Client: The target is a YCII-related domain-containing protein from Bacteroidota.

Target sequence: MFIIELTYKVSLTEVDPFMAEHMAFLEKNYALGNFLASGRKVPRDGGLIFCQADSKAHIEALMQEDPFVYQDLADVRVIEFVASRAEAGLQGLLASS

Starting nanobody, numbered sequentially: QVKLEESGGGSVQAGGSLRLSCAASGHTSGIIAMGWFRQVPGKEREGVARISVGLGVTWYADSVRDRFTISQDNAKNTVYLQMNSLKLEDTAIYYCTLRDLSLVGLSEKYLVWGQGTQVTVSS

In silico complex, binder last:
């Protein structure tokens, strides 16, 4: 399981023109089943995306489709973690053995 | 295990309509996305339409946008593909697919696939 962190390196004024295209990128990846959850950080200096993927490299390639990335508006950090416990309904997040 | 059953395929004249159905049964609690791929013989499978089960957001291939509509009935674990203004190039085998939360990966090989249903569009 992966967490994608976006951190803005420009002002929100420079980000806002690309927000609609960014949201379309998120919606596509939800519809494909790639993204599980996403939201803005507090304080609002970027966002997080929860993702199921087979490798960090595939996520890095996928994120090149995000206007926040290819317009150089945000830095991307990819955190891999191994889920070892989950509540019912989230058991599918557990690492496959 | 989860199983997919497609129905609604058949033959239609160009400009006509068809509605495909796909019902999921078995272990359905982990389903996060469902949708349709198609394959023309001798070509690669291509994505047609997909829907996020929890959010209801949709995606369409450019070739079918504005002609095809995907929808869901979550109480029945069923998705529908309304295909309007059908063209000769829409002739293919249509496969229902789902993404389960436990399947890890970004590629189509991490989907559960139905058996396929033939759609034939004639002039």
């Amino acid at each position: 399981m992966f967490i994608i962190e976006l951190t803005y390196k420009v002002s929100l004024t420079e980000v806002d023109p690309f927000m609609a295209e960014h949201m379309a990128f998120l919606e596509k990846n939800y519809a494909l089943g790639n993204f599980l959850a996403s939201g803005r950080k507090v304080p609002r200096d970027g966002g997080l995306i929860f993702c199921q993927a087979d490798s960090k490299a595939h996520i890095e390639a996928l994120m090149q489709e995000d206007p926040f990335v290819y317009q150089d508006l945000a830095d991307v950090r990819v955190i891999e973690f191994v889920a070892s416990r989950a509540e019912a309904g989230l058991q599918g997040l557990l690492a496959s053995s | 295990q989860v199983k997919l059953e497609e129905s609604g395929g058949g033959s239609v004249q160009a400009g006509g309509s068809l509605r495909l159905s796909c019902a999921a049964s078995g272990h359905t609690s982990g389903i996060i996305a469902m949708g349709w791929f198609r394959q023309v013989p001798g070509k690669e499978r291509e994505g047609v339409a997909r829907i996020s089960v929890g959010l209801g957001v949709t995606w369409y291939a450019d070739s079918v946008r504005d002609r095809f509509t995907i929808s869901q009935d979550n109480a029945k674990n069923t998705v529908y593909l309304q295909m309007n203004s059908l063209k000769l190039e829409d002739t293919a085998i249509y496969y229902c697919t789902l993404r389960d939360l436990s399947l890890v990966g970004l590629s189509e090989k991490y989907l559960v696939w139905g058996q396929g249903t033939q759609v034939t569009v004639s002039s």

Consultant: Every structure here, and every gain, loss or tie in binding, is computed rather than measured.

Client: Would mutating the binder's glycine 105 to valine be expected to raise or lower binding?

Consultant: Lower it sharply, most likely. Gly105 in CDR3 only grazes the target's Asn34 and Gln52 through Asp54, and with valine no reliable complex emerges. The loop may need glycine's flexibility or small size.

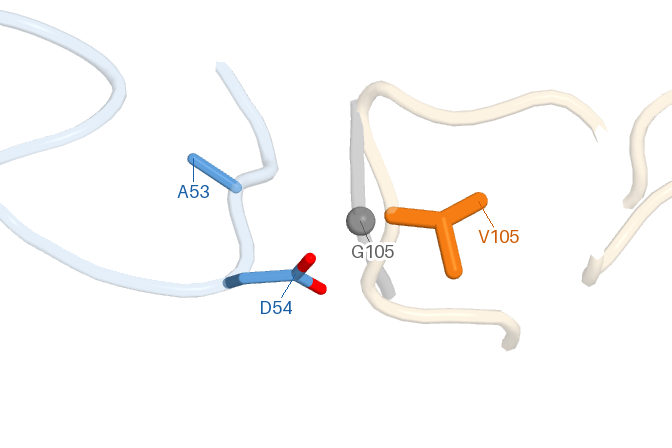
Glycine 105 to valine near target Ala53 and Asp54, with old side chains gray, new ones orange and target residues blue. Each close-up shows one of several predicted models, with close polar atoms joined by dashes; the discussion ignores those that don't recur across predictions.

Client: True or false: alanine 33 to leucine, tryptophan 59 to tyrosine and leucine 101 to tryptophan make a weaker binder.

Consultant: True, it is predicted to be far weaker, with no dependable pose. Originally, binder Ala33 skims target Tyr30 through Gly33, Trp59 rests on Lys28, and Leu101 lies against Leu36, Gly92 and Leu93. Extra bulk at 33 or 101 could cause crowding, but the mutations can't be separated.

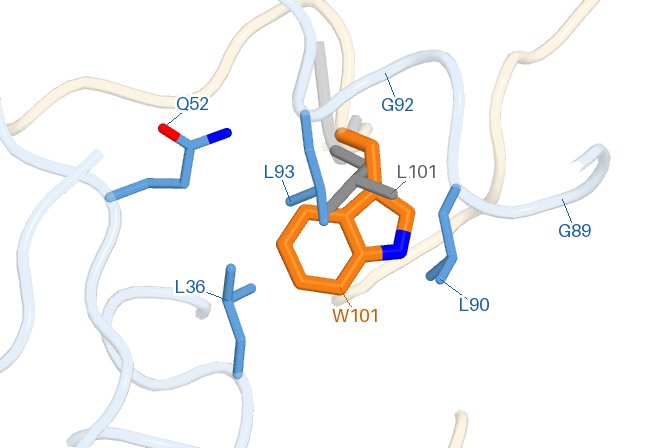
Leucine 101 to tryptophan, overlaid on the earlier pose, near target Leu36, Gly92 and Leu93.

Client: Hypothetically, would valine 57 to serine, valine 104 to histidine and leucine 106 to isoleucine make binding worse or better?

Consultant: Better, by prediction, so this becomes the running best. Position 57 in CDR2 stays against target Glu27. Where Val104 simply leaned on target Ala53, histidine pairs backbones with it, hydrogen-bonds to Gly92's backbone and touches Leu93. Ile106 keeps target Asn34, Ala53 and His58, trades Leu62 for Gln52, and bonds through its backbone to Asp54. Binder Arg99 and Ser107 also gain hydrogen bonds, so CDR3 may be better seated.

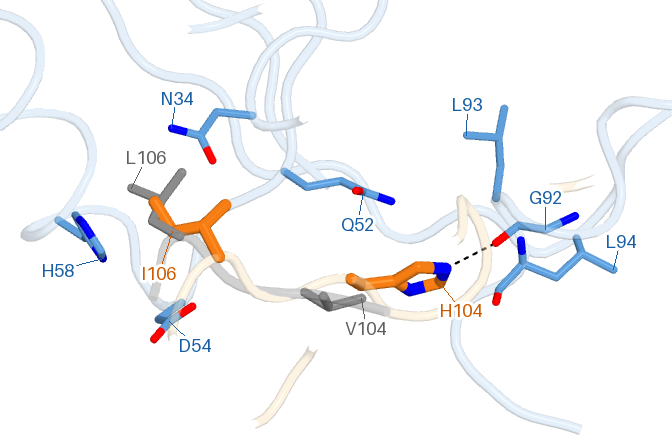
Leucine 106 to isoleucine and valine 104 to histidine, near target Asn34, His58, Gly92 and Leu93.

Client: Is complex formation favoured or disfavoured by leucine 55 to arginine, leucine 103 to lysine and isoleucine 106 to arginine?

Consultant: Strongly disfavoured in the model. Position 55 keeps target Tyr30 and adds a salt bridge to Glu27, while 103 still only brushes Gln52. But Arg106 loses all of isoleucine's packing, and binder Arg99 and Ser107 lose contacts too. The salt bridge apparently cannot offset those losses.

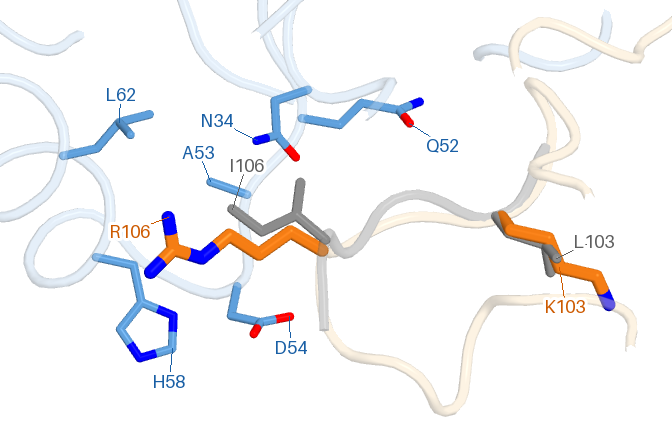
Isoleucine 106 to arginine and leucine 103 to lysine, near target Asn34, Gln52, Ala53 and His58.

Client: Would I regret ordering serine 57 to glycine with glycine 105 to tyrosine?

Consultant: Probably; predicted binding is much worse, and no convincing pose remains. Binder Ser57 had touched target Glu27, and Gly105 sat beside Ala53 and Asp54. Since valine at 105 was damaging alone, I suspect the tyrosine.

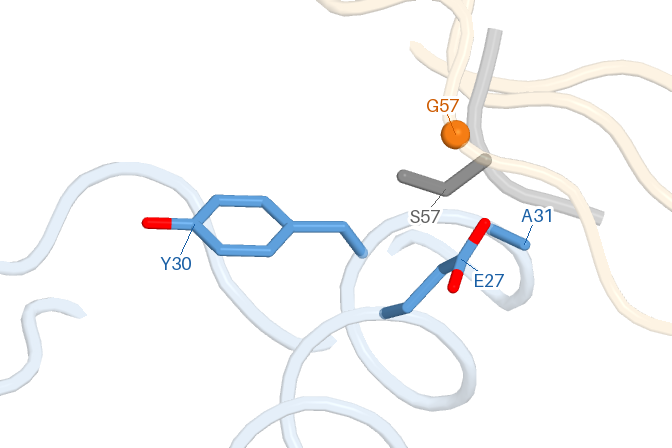
Serine 57 to glycine near target Glu27, Tyr30 and Ala31.

Client: Is binding worse or better with serine 57 to valine?

Consultant: Neither; the prediction is about level, so serine stays. Valine reaches target Tyr30 and Ala31 as well as Glu27, without evident benefit. This reversion suggests that the third round's gain came from positions 104, 106 or both.

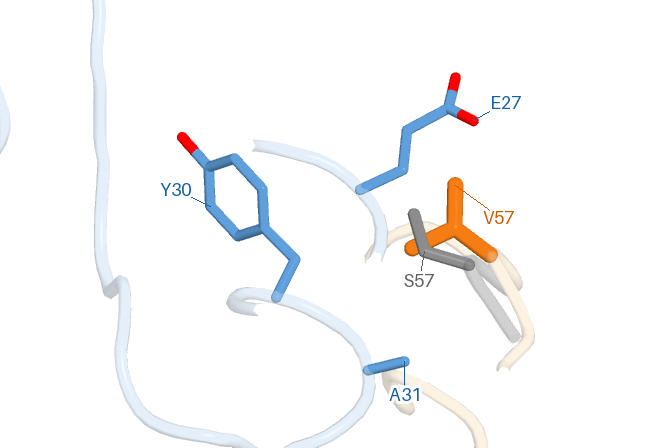
Serine 57 to valine near target Glu27, Tyr30 and Ala31.

Client: Relative to the running best, would tryptophan 59 to lysine with serine 102 to alanine raise or lower binding?

Consultant: Lower it greatly, most likely; the model finds no trustworthy arrangement. Binder Trp59 had covered target Lys28 and Leu32, and Ser102 had met Gly92. Replacing a broad ring with a positive charge beside Lys28 is a plausible cause, though it isn't tested alone.

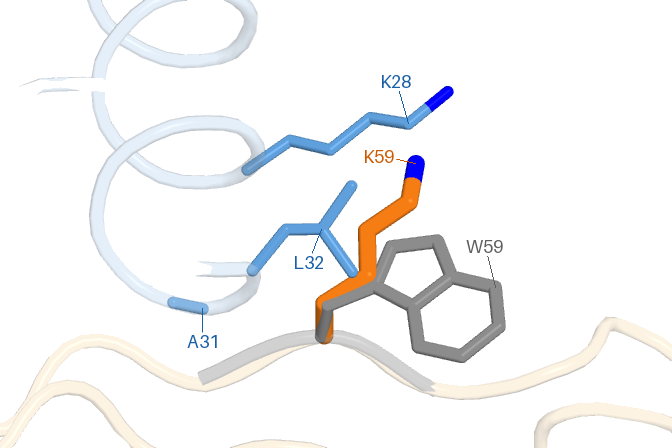
Tryptophan 59 to lysine, overlaid on the earlier pose, near target Lys28, Ala31 and Leu32.

Client: True or false: serine 57 to tyrosine with histidine 104 to asparagine weakens binding.

Consultant: False; predicted binding barely shifts, and the running best stands. Tyr57 adds target Tyr30 to its Glu27 contact. Asn104 gives up histidine's hydrogen bonds and Leu93 contact, and binder Arg99 loses its bond to target Leu32. The effects might cancel, but the contacts don't settle it.

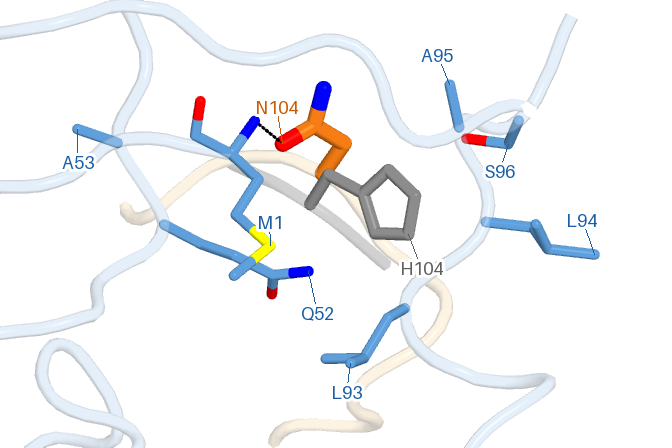
Histidine 104 to asparagine near target Gln52, Ala53 and Leu93.

Client: Would isoleucine 51 to phenylalanine, arginine 99 to histidine and leucine 103 to histidine make it a worse or better binder?

Consultant: Far worse, as modelled, with no credible pose. Binder Ile51 and Leu103 had hardly reached the target, whereas Arg99 bonded to target Leu32's backbone and rested on Gly33. Histidine may be too short for that job, or the other new rings may disturb the loops.

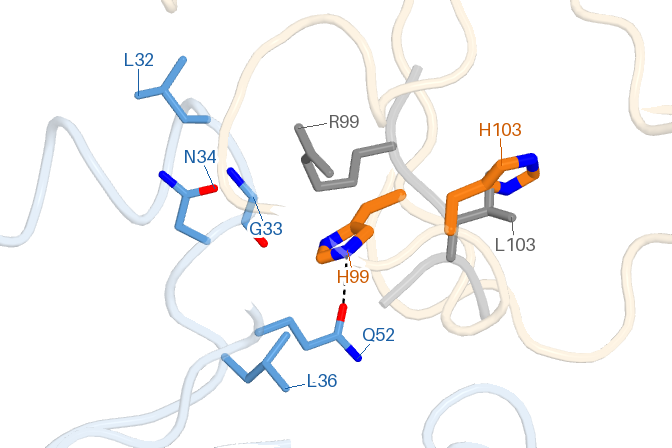
Arginine 99 to histidine and leucine 103 to histidine, near target Leu32, Gly33 and Gln52.

Client: Does leucine 55 to aspartate favour or disfavour the complex?

Consultant: It heavily disfavours it, according to the prediction. Both side chains touch target Tyr30, so the contacts alone don't explain this. Leucine presumably suits the aromatic face, whereas aspartate is costly to shield from water and may repel target Glu27.

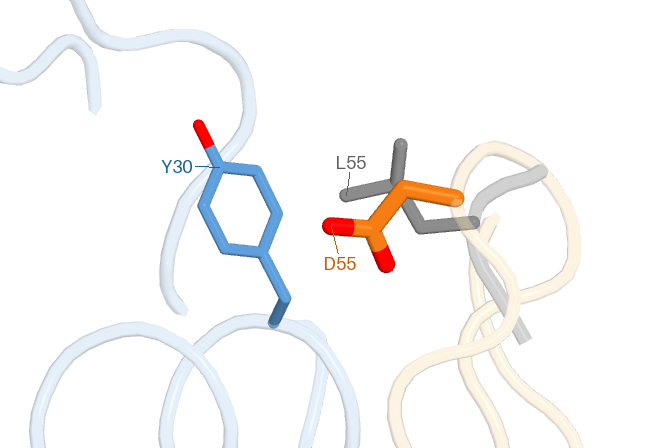
Leucine 55 to aspartate beside target Tyr30.

Client: Is serine 57 to alanine with arginine 99 to lysine something I'd regret ordering?

Consultant: No, predicted binding improves, and both mutations join the running best. Ala57 still touches target Glu27. Arg99 had bonded to target Leu32's backbone; Lys99 bonds instead to Gly33's backbone and to Gln52. Lysine's compact charged tip may fit better there, although neither mutation is isolated.

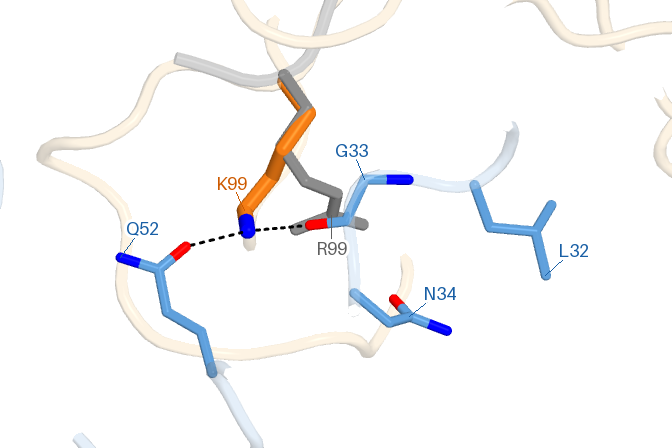
Arginine 99 to lysine near target Leu32, Gly33 and Gln52.

Client: Is binding worse or better with serine 107 to glycine?

Consultant: Better in the model, so glycine is carried forward. Binder Ser107 had hydrogen-bonded to target Asp54, while glycine makes no lasting contact. Binder Lys99 also swaps its hydrogen bonds for simple contact with target Gly33, and Ser102 leaves Gly92. These losses don't explain the gain; perhaps glycine relieves strain in CDR3.

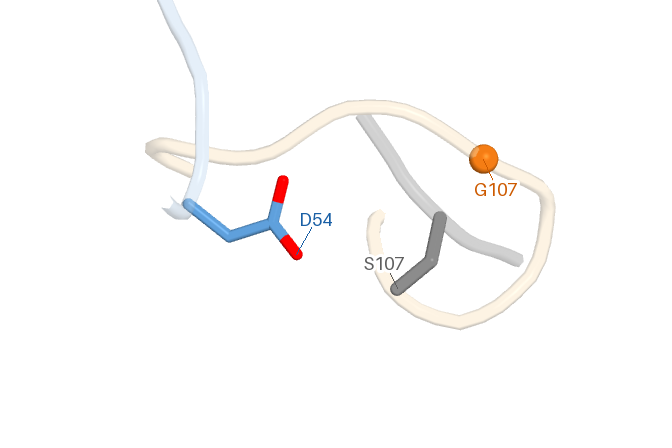
Serine 107 to glycine beside target Asp54.

Client: Would arginine 50 to methionine, alanine 57 to arginine and leucine 101 to glutamine be expected to raise or lower binding?

Consultant: Lower it substantially, most likely. Met50 keeps target Ala31 and Leu32 but loses arginine's bond to the Leu32 backbone. Arg57 gains target Tyr30 and a salt bridge to Glu27. Gln101 bonds to target Gly89's backbone but loses Leu36 and Leu90. A polar group in that leucine-rich patch is a likely cost, though the blame may be shared.

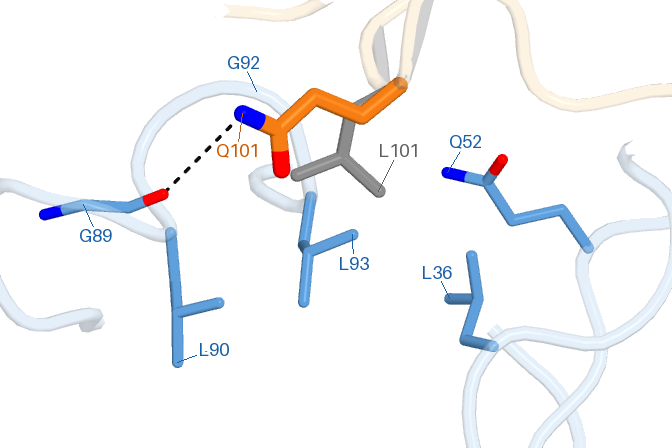
Leucine 101 to glutamine near target Leu36, Gly89, Leu90 and Leu93.

Client: True or false: histidine 104 to leucine makes a weaker binder.

Consultant: True, it is computed to be weaker. Histidine bonded to target Gly92's backbone and touched Leu93; leucine lies against Gln52 instead, while binder Tyr110 gains a bond to Asp54. Given the earlier tie involving asparagine, this position may prefer a polar side chain.

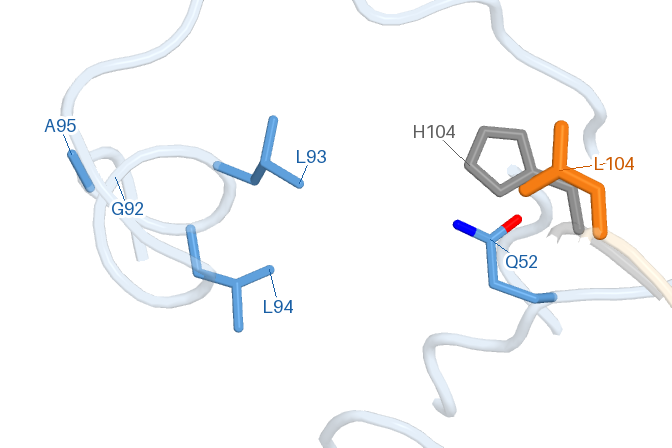
Histidine 104 to leucine near target Gln52, Gly92 and Leu93.

Client: Hypothetically, would tyrosine 110 to leucine make binding worse or better?

Consultant: Much worse, by prediction. Tyrosine's ring rests on target Asp54, which leucine scarcely reaches. Binder Arg50 also loses its bond to target Leu32, and Leu101 loses Leu90, suggesting that the ring braces the wider interface.

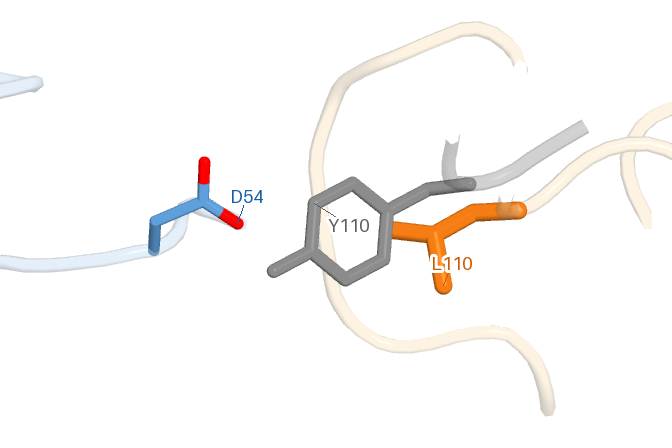
Tyrosine 110 to leucine beside target Asp54.

Client: Is complex formation favoured or disfavoured by isoleucine 32 to valine, serine 52 to isoleucine and isoleucine 106 to leucine?

Consultant: Strongly disfavoured in the prediction, which yields no reliable pose. Binder Ile32 in CDR1 had touched target Gly33, Ser52 had met Tyr30, and Ile106 had nestled against Asn34, Ala53 and His58. The starting design accommodates Leu106, so I suspect the other mutations more, especially the added bulk at 52.

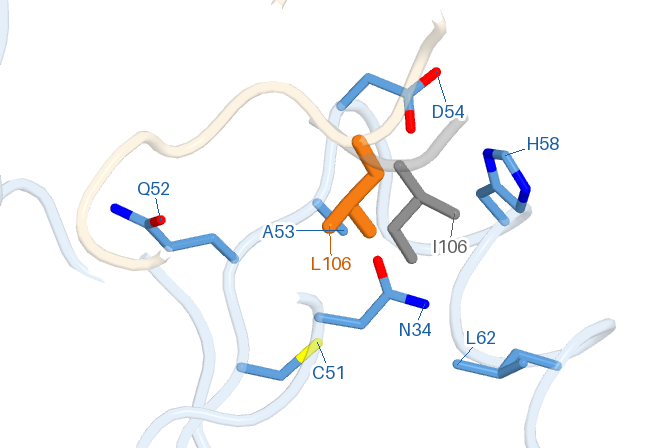
Isoleucine 106 to leucine, overlaid on the earlier pose, near target Asn34, Ala53 and His58.

Client: Which design comes out best overall?

Consultant: The one from round twelve, carrying Ala57, Lys99, His104, Ile106 and Gly107. It is predicted to bind far better than the start, with a confidently modelled interface.

Final sequence: QVKLEESGGGSVQAGGSLRLSCAASGHTSGIIAMGWFRQVPGKEREGVARISVGLGATWYADSVRDRFTISQDNAKNTVYLQMNSLKLEDTAIYYCTLKDLSLHGIGEKYLVWGQGTQVTVSS

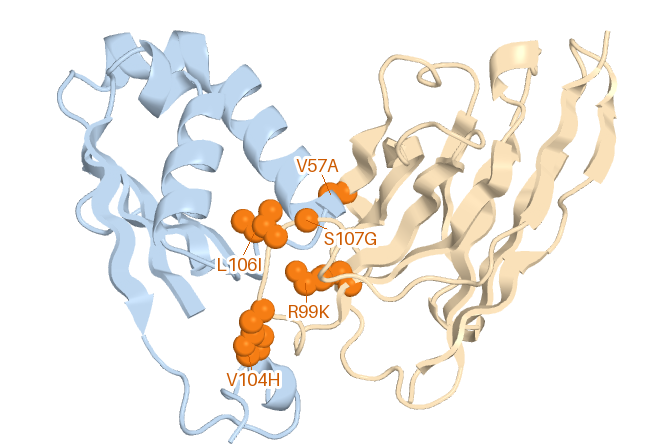
The final complex, with the target pale blue, the binder pale orange and side chains that differ from the start as orange spheres.

Client: What does this target want from a binder?

Consultant: The predictions favour hydrophobic packing held by a flexible CDR3. Single mutations give the firmest support: leucine at binder position 55 against target Tyr30, histidine at 104 by Gly92 and Leu93, tyrosine at 110 on Asp54, and glycines at 105 and 107.

Combined mutations suggest keeping Leu101 in the target's leucine patch, Ile106 against Asn34, Ala53 and His58, Trp59 on Lys28, Arg50 by Leu32, and a long basic residue at 99 near Gly33. Position 57 appears tolerant.

The predictions argue against bulk at 105, a negative charge at 55, leucine at 104 or 110, and probably polar replacements at 59, 101 or 106. They give no support to trading existing packing for a salt bridge to target Glu27.